# Nanobody mutations against a HicB-like antitoxin

The target is a HicB-like antitoxin domain-containing protein from Secundilactobacillus.

Target sequence: MAQRLVYPAIFDPTVMINRVQITVPDVPGVKVMGTTNEQAAQKAAEAVGKELVKSNDELPVPSTPGELKTKPGQTVSFIVLDLDEYRK

Starting nanobody, numbered sequentially: QVQLVESGGGSVQAGGSLRLSCAASGKPLSKYVVGWFRQAPGKEREGVAALLPSIGITYYADSVKGRFTVSLDNAKNTVYLQMNSLKPEDTALYYCAASKNTVFIGLIPEAYDYWGQGTQVTVSA

All structures and binding changes are computed, not measured, and reflect how a structure predictor judges each variant's interface.

## Step 1

Problem: Nanobody Ile105, in CDR3, lies against target Phe78 and Val80 and forms a backbone hydrogen bond with Phe78. What does I105Q do?

Solution: It is predicted to be strongly deleterious, leaving no reliable docking. A polar amide probably suits this hydrophobic strand surface poorly. The starting design remains the template.

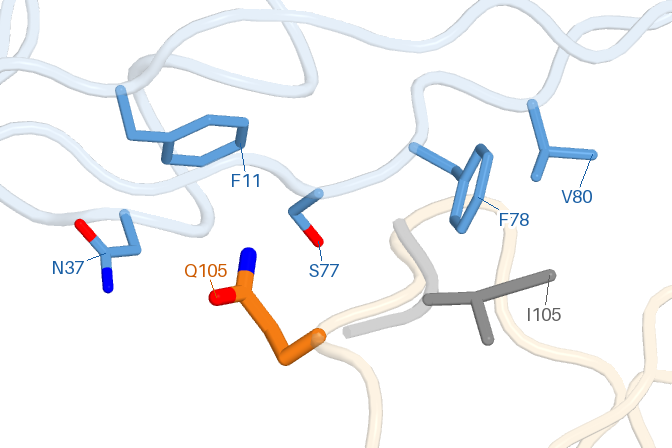
I105Q near target Phe78 and Val80, with the old side chain gray, the new one orange and target residues blue. The close-ups each come from a single predicted structure, whose polar contacts are dashed; the text goes by what most predictions agree on, which may be fewer bonds.

## Step 2

Problem: CDR2 Leu52 grazes target Val80, and CDR3 Ile108 contacts target Phe11. How does L52R+I108V fare?

Solution: Computed binding falls sharply, and the complex is uncertain. Added charge or lost hydrophobic reach could be responsible, but this pair cannot separate them.

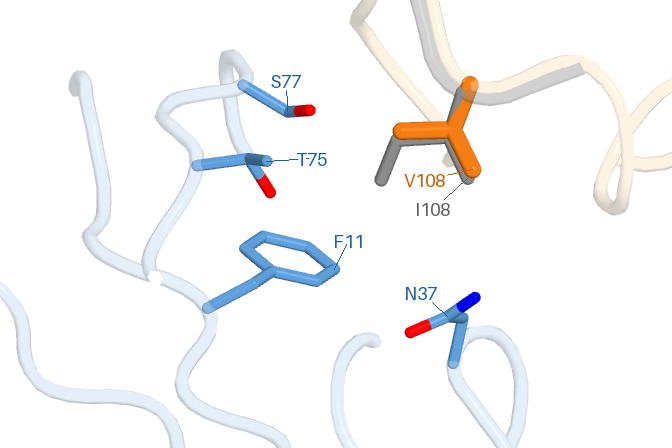
I108V laid onto the template's pose, near target Phe11 and Asn37.

## Step 3

Problem: CDR3 Val103 touches the target's helical Ala41 and Gln42, while its backbone hydrogen-bonds to target Val80. What follows from V103M?

Solution: The variant is a poorer predicted binder. Met103 keeps the Gln42 contact and backbone bond but loses Ala41, and nanobody Asn101 loses its hydrogen bond to target Glu38. A compact side chain probably fits better beside the helix.

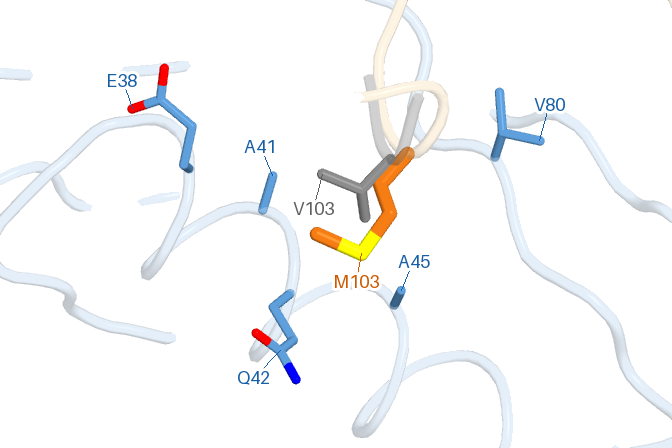
V103M near target Ala41, Gln42 and Val80.

## Step 4

Problem: CDR3 Phe104 rests against target Phe11, Asn37, Glu38 and Ala41. What is the effect of F104L?

Solution: The modelled interaction gets stronger, and F104L joins the template. Leu104 keeps all those contacts except Glu38. It may fill the space between strand and helix more comfortably than a rigid ring.

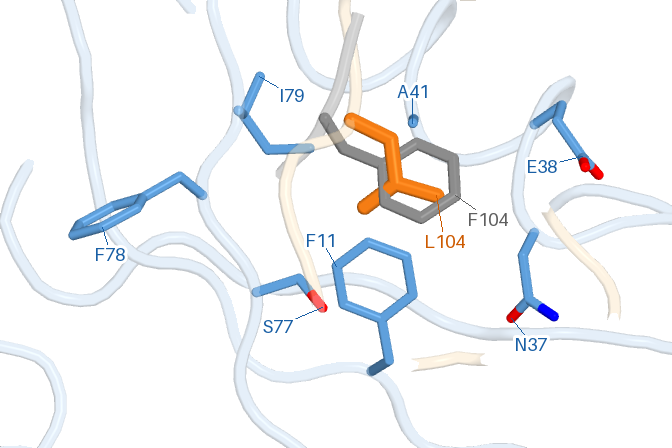
F104L among target Phe11, Asn37, Glu38 and Ala41.

## Step 5

Problem: CDR2 Tyr59 contacts target Pro65, Val76 and Phe78 and hydrogen-bonds to Val76's backbone. Nanobody Ile105 pairs with Phe78's backbone and touches target Val80. What about Y59I+I105S?

Solution: The variant is predicted to bind far more weakly, with no dependable placement. Isoleucine lacks tyrosine's hydroxyl and serine offers little hydrophobic surface, so either change could be costly.

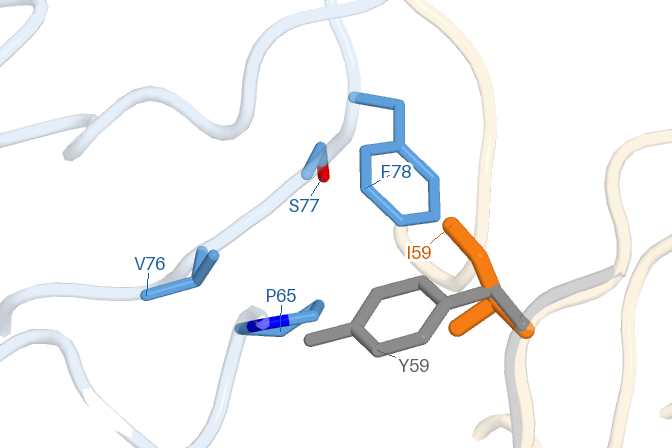
Y59I laid onto the template's pose, near target Pro65, Val76 and Phe78.

## Step 6

Problem: Nanobody Ile108 now touches target Phe11 and Asn37. What does I108V do alone?

Solution: Computed binding drops steeply, and the docking becomes unreliable. Valine is just one carbon smaller, suggesting that isoleucine's reach matters here. This mutation alone might explain step 2, although that template differed.

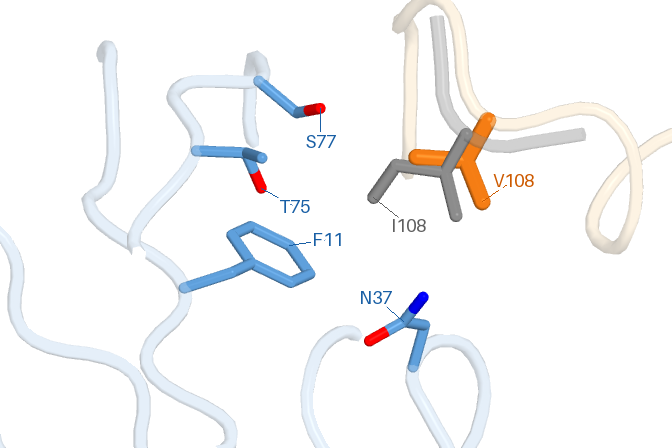
I108V beside target Phe11 and Asn37.

## Step 7

Problem: CDR3 Asn101 leans on target Glu38, and nanobody Ile108 on target Phe11 and Asn37. How does N101S+I108T compare?

Solution: It is a much poorer predicted binder. Ser101 hydrogen-bonds to Glu38, but Thr108 makes no consistent target contact. Elsewhere, nanobody Ile55, Ile57 and Tyr59 each lose a contact, while Leu52 and Val103 each gain one. Shortening residue 108 is a plausible cause, though it is not isolated here.

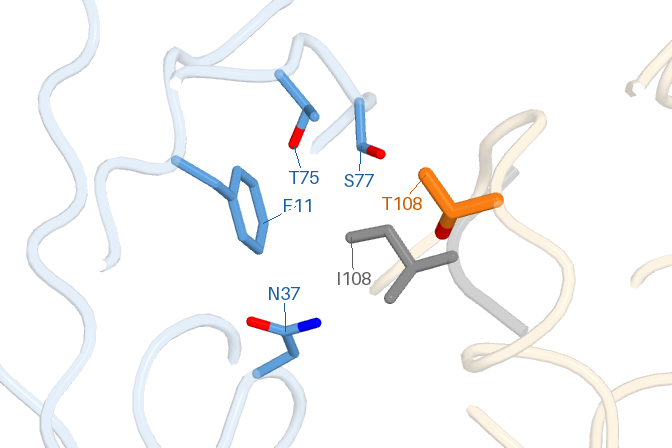
I108T near target Phe11 and Asn37.

## Step 8

Problem: Nanobody Ile105 still meets target Val80 and the backbone of Phe78. What happens with I105T?

Solution: The modelled interaction gets much weaker, and no trustworthy complex emerges. Threonine keeps isoleucine's branching but is smaller and polar. As with glutamine, the likely cost is poorer hydrophobic cover for the target strand.

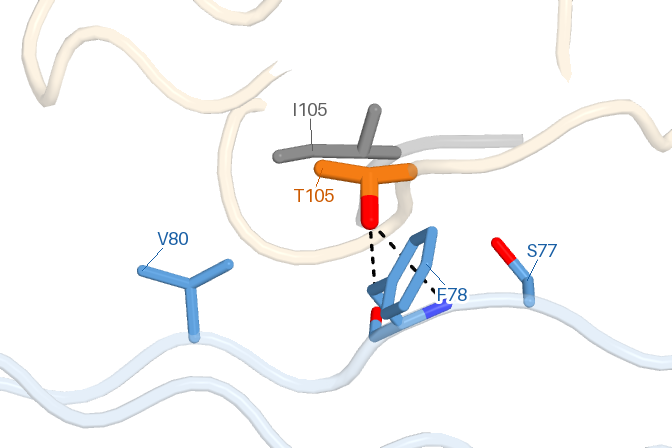
I105T beside target Phe78 and Val80.

## Step 9

Problem: Nanobody Val103 sits against target Ala41 and Gln42, backbone-bonded to target Val80. What does V103K change?

Solution: It is predicted to be highly deleterious, with the docking left in doubt. Like methionine, lysine may be too long here, and partly burying its charge could add a penalty.

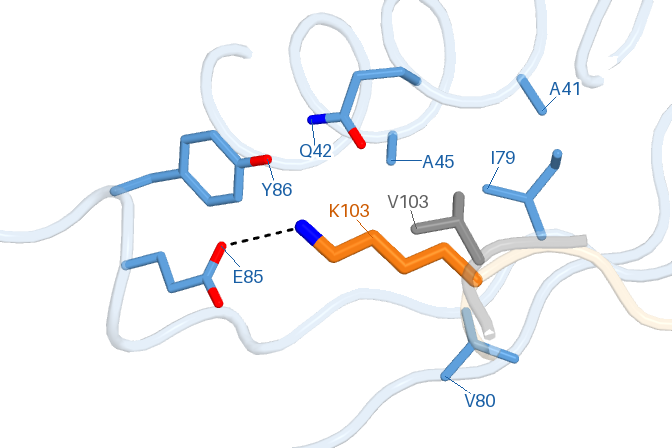
V103K near target Ala41, Gln42, Val80 and Glu85.

## Step 10

Problem: Next to nanobody Ile105, with its contacts to target Phe78 and Val80, Gly106 only brushes target Ser77. How does I105Y+G106L fare?

Solution: Computed binding goes far down, without a credible arrangement of the chains. Two larger side chains may crowd the loop off the strand, but their separate effects are unknown.

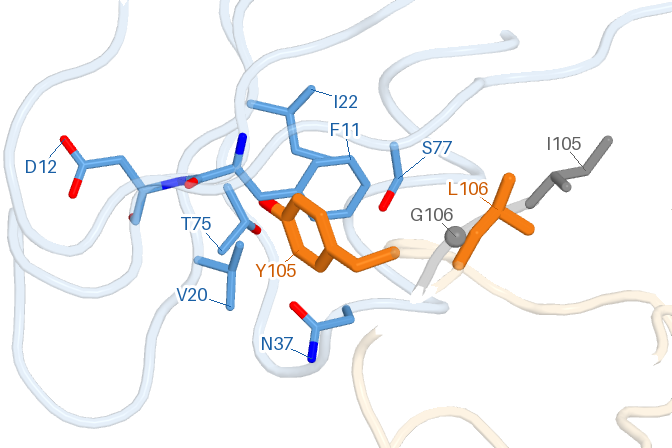
I105Y+G106L laid onto the template's pose, near target Phe11, Asn37 and Ser77.

## Step 11

Problem: CDR2 Thr58 makes only marginal contact with target Phe78. What does T58G do?

Solution: The variant is predicted to bind much more weakly. Gly58 stays marginal, nanobody Leu52 gains target Val80, and nanobody Leu104 loses target Asn37. These shifts hardly explain the result; glycine may loosen the backbone supporting its neighbors.

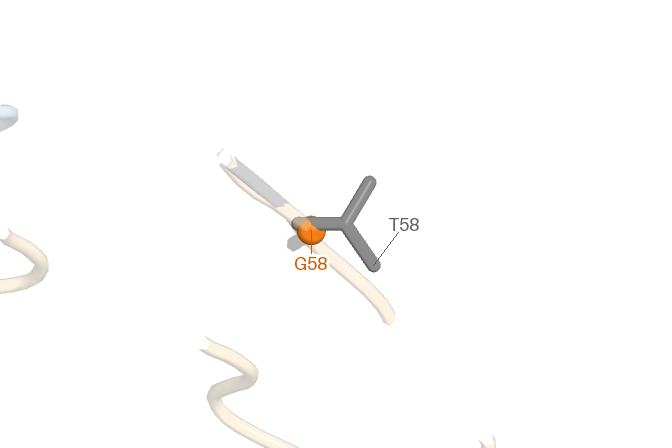
T58G, with no target residue close enough to be drawn.

## Step 12

Problem: CDR3 Ala111 just skims target Glu38. What is the effect of A111V?

Solution: It is predicted to be beneficial, and the template now carries F104L+A111V. Val111 settles against Glu38, while nanobody Leu104 and Ile105 add contacts with target Ser77 and Phe78, respectively. The extra methyl groups probably fill a gap beside the helix.

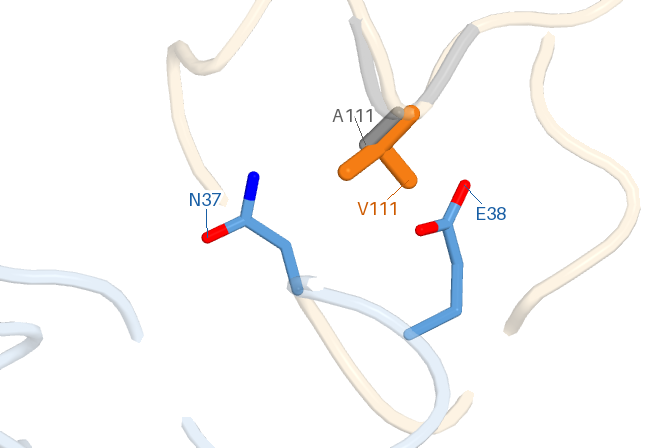
A111V beside target Asn37 and Glu38.

## Step 13

Problem: CDR2 Ile57 covers target Val6 and Phe78, and nanobody Gly106 lies at the fringe of target Ser77. What follows from I57H+G106S?

Solution: Computed binding goes up, and both mutations enter the template. His57 keeps both contacts, and Ser106 hydrogen-bonds to Ser77. Nanobody Leu52 gains target Val80 and Val111 gains target Asn37, while Tyr59 and Leu104 lose target Ser77 and Ile108 loses target Phe11. The new bond may help, but neither mutation can be credited alone.

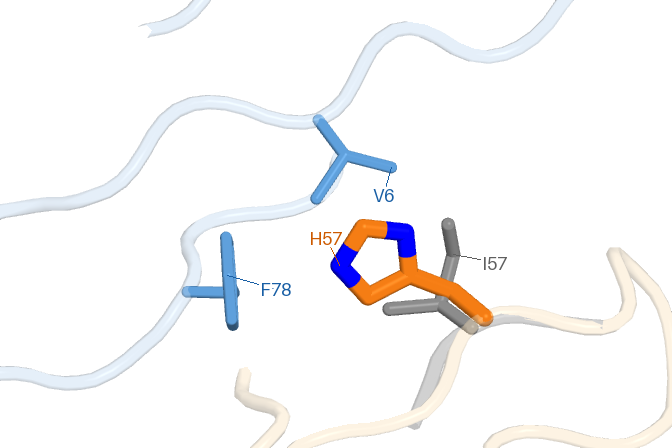
I57H against target Val6 and Phe78.

## Step 14

Problem: Nanobody Leu104 contacts target Phe11, Asn37 and Ala41, and nanobody Ile105 contacts target Phe78 and Val80. How does L104R+I105Y compare?

Solution: This is a far poorer predicted binder, with no convincing docking. Arginine brings charge to a largely nonpolar site, and tyrosine may be too bulky. Either could be responsible.

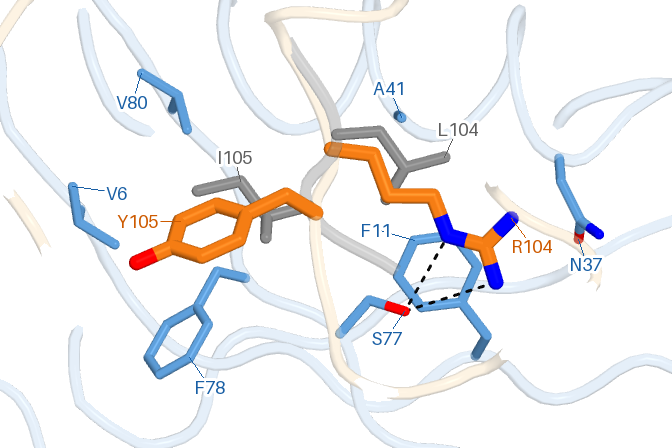
L104R+I105Y near target Phe11, Ala41, Phe78 and Val80.

## Step 15

Problem: Nanobody Val111 now touches target Asn37 and Glu38. What does V111Y do?

Solution: The modelled interaction gets weaker. Tyr111 touches and hydrogen-bonds to Asn37 but loses Glu38. Nanobody Asn101 also loses Glu38 and Leu104 loses Asn37, although Ile108 gains target Thr75. The ring seems to overfill a space that valine fits.

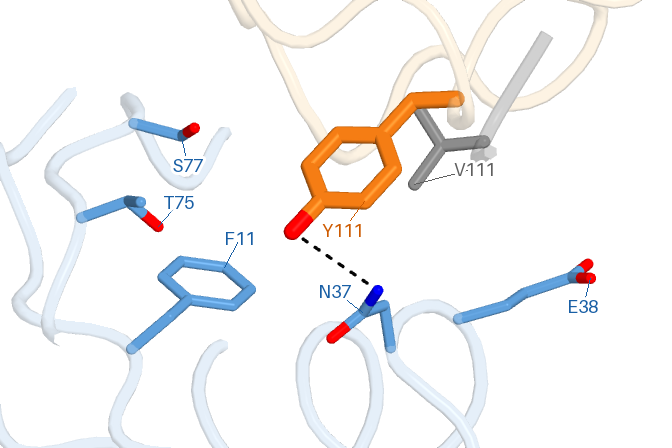
V111Y near target Asn37 and Glu38.

## Step 16

Problem: Nanobody Ser106 hydrogen-bonds to target Ser77. What happens with S106N?

Solution: Computed binding goes down substantially. Asn106 touches Ser77 without the hydrogen bond, and nanobody Val111 loses target Asn37. The larger amide probably cannot adopt serine's bonding geometry.

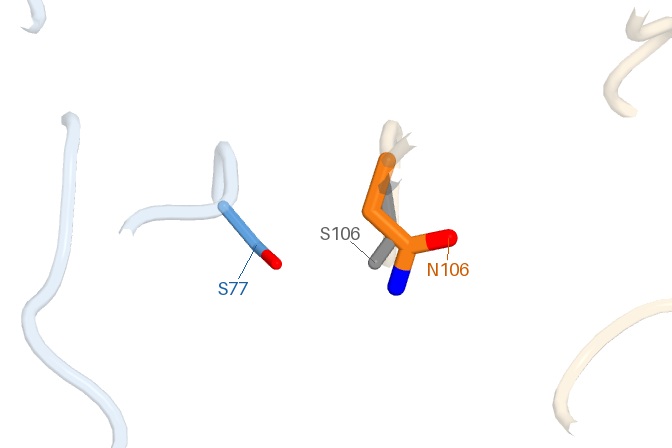
S106N beside target Ser77.

## What this target wants

The best design carries I57H+F104L+G106S+A111V. It is a far better predicted binder than the start, with a confidently modelled interface.

Final sequence: QVQLVESGGGSVQAGGSLRLSCAASGKPLSKYVVGWFRQAPGKEREGVAALLPSIGHTYYADSVKGRFTVSLDNAKNTVYLQMNSLKPEDTALYYCAASKNTVLISLIPEVYDYWGQGTQVTVSA

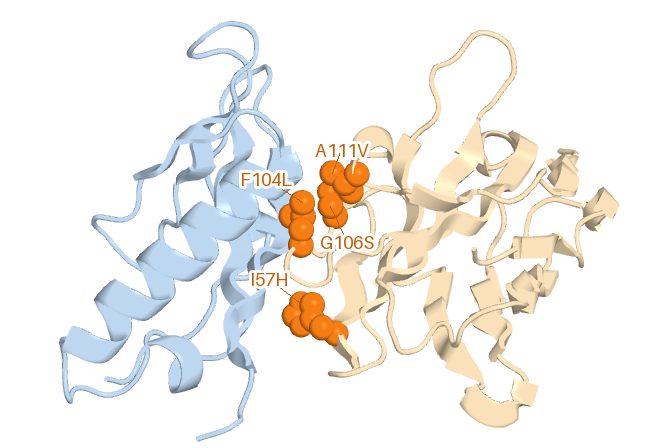
The final complex, with the target pale blue, the nanobody pale orange and side chains that differ from the start as orange spheres.

The predictions favor a CDR3 that hydrogen-bonds through its backbone to target Phe78 and Val80, using compact hydrophobic side chains: Val103 against target Ala41 and Gln42, Leu104 against Phe11, Asn37 and Ala41, and Ile105 over Phe78 and Val80. They also favor a small Ser106 bonding to target Ser77 and a mid-sized Val111 against target Asn37 and Glu38. Isoleucine appears worth keeping at 108, although its final contacts do not explain why.

In CDR2, the favored design places His57 over target Val6 and Phe78, retains Thr58, and uses Tyr59 to reach target Pro65, Val76 and Phe78. Evidence for His57 and Tyr59 comes only from paired mutations.

The predictions disfavor long side chains at nanobody position 103, polar ones at 105, asparagine at 106, shorter ones at 108, tyrosine at 111 and glycine at 58. Close fit appears to matter more than added bulk, and a new hydrogen bond need not make up for contacts lost nearby.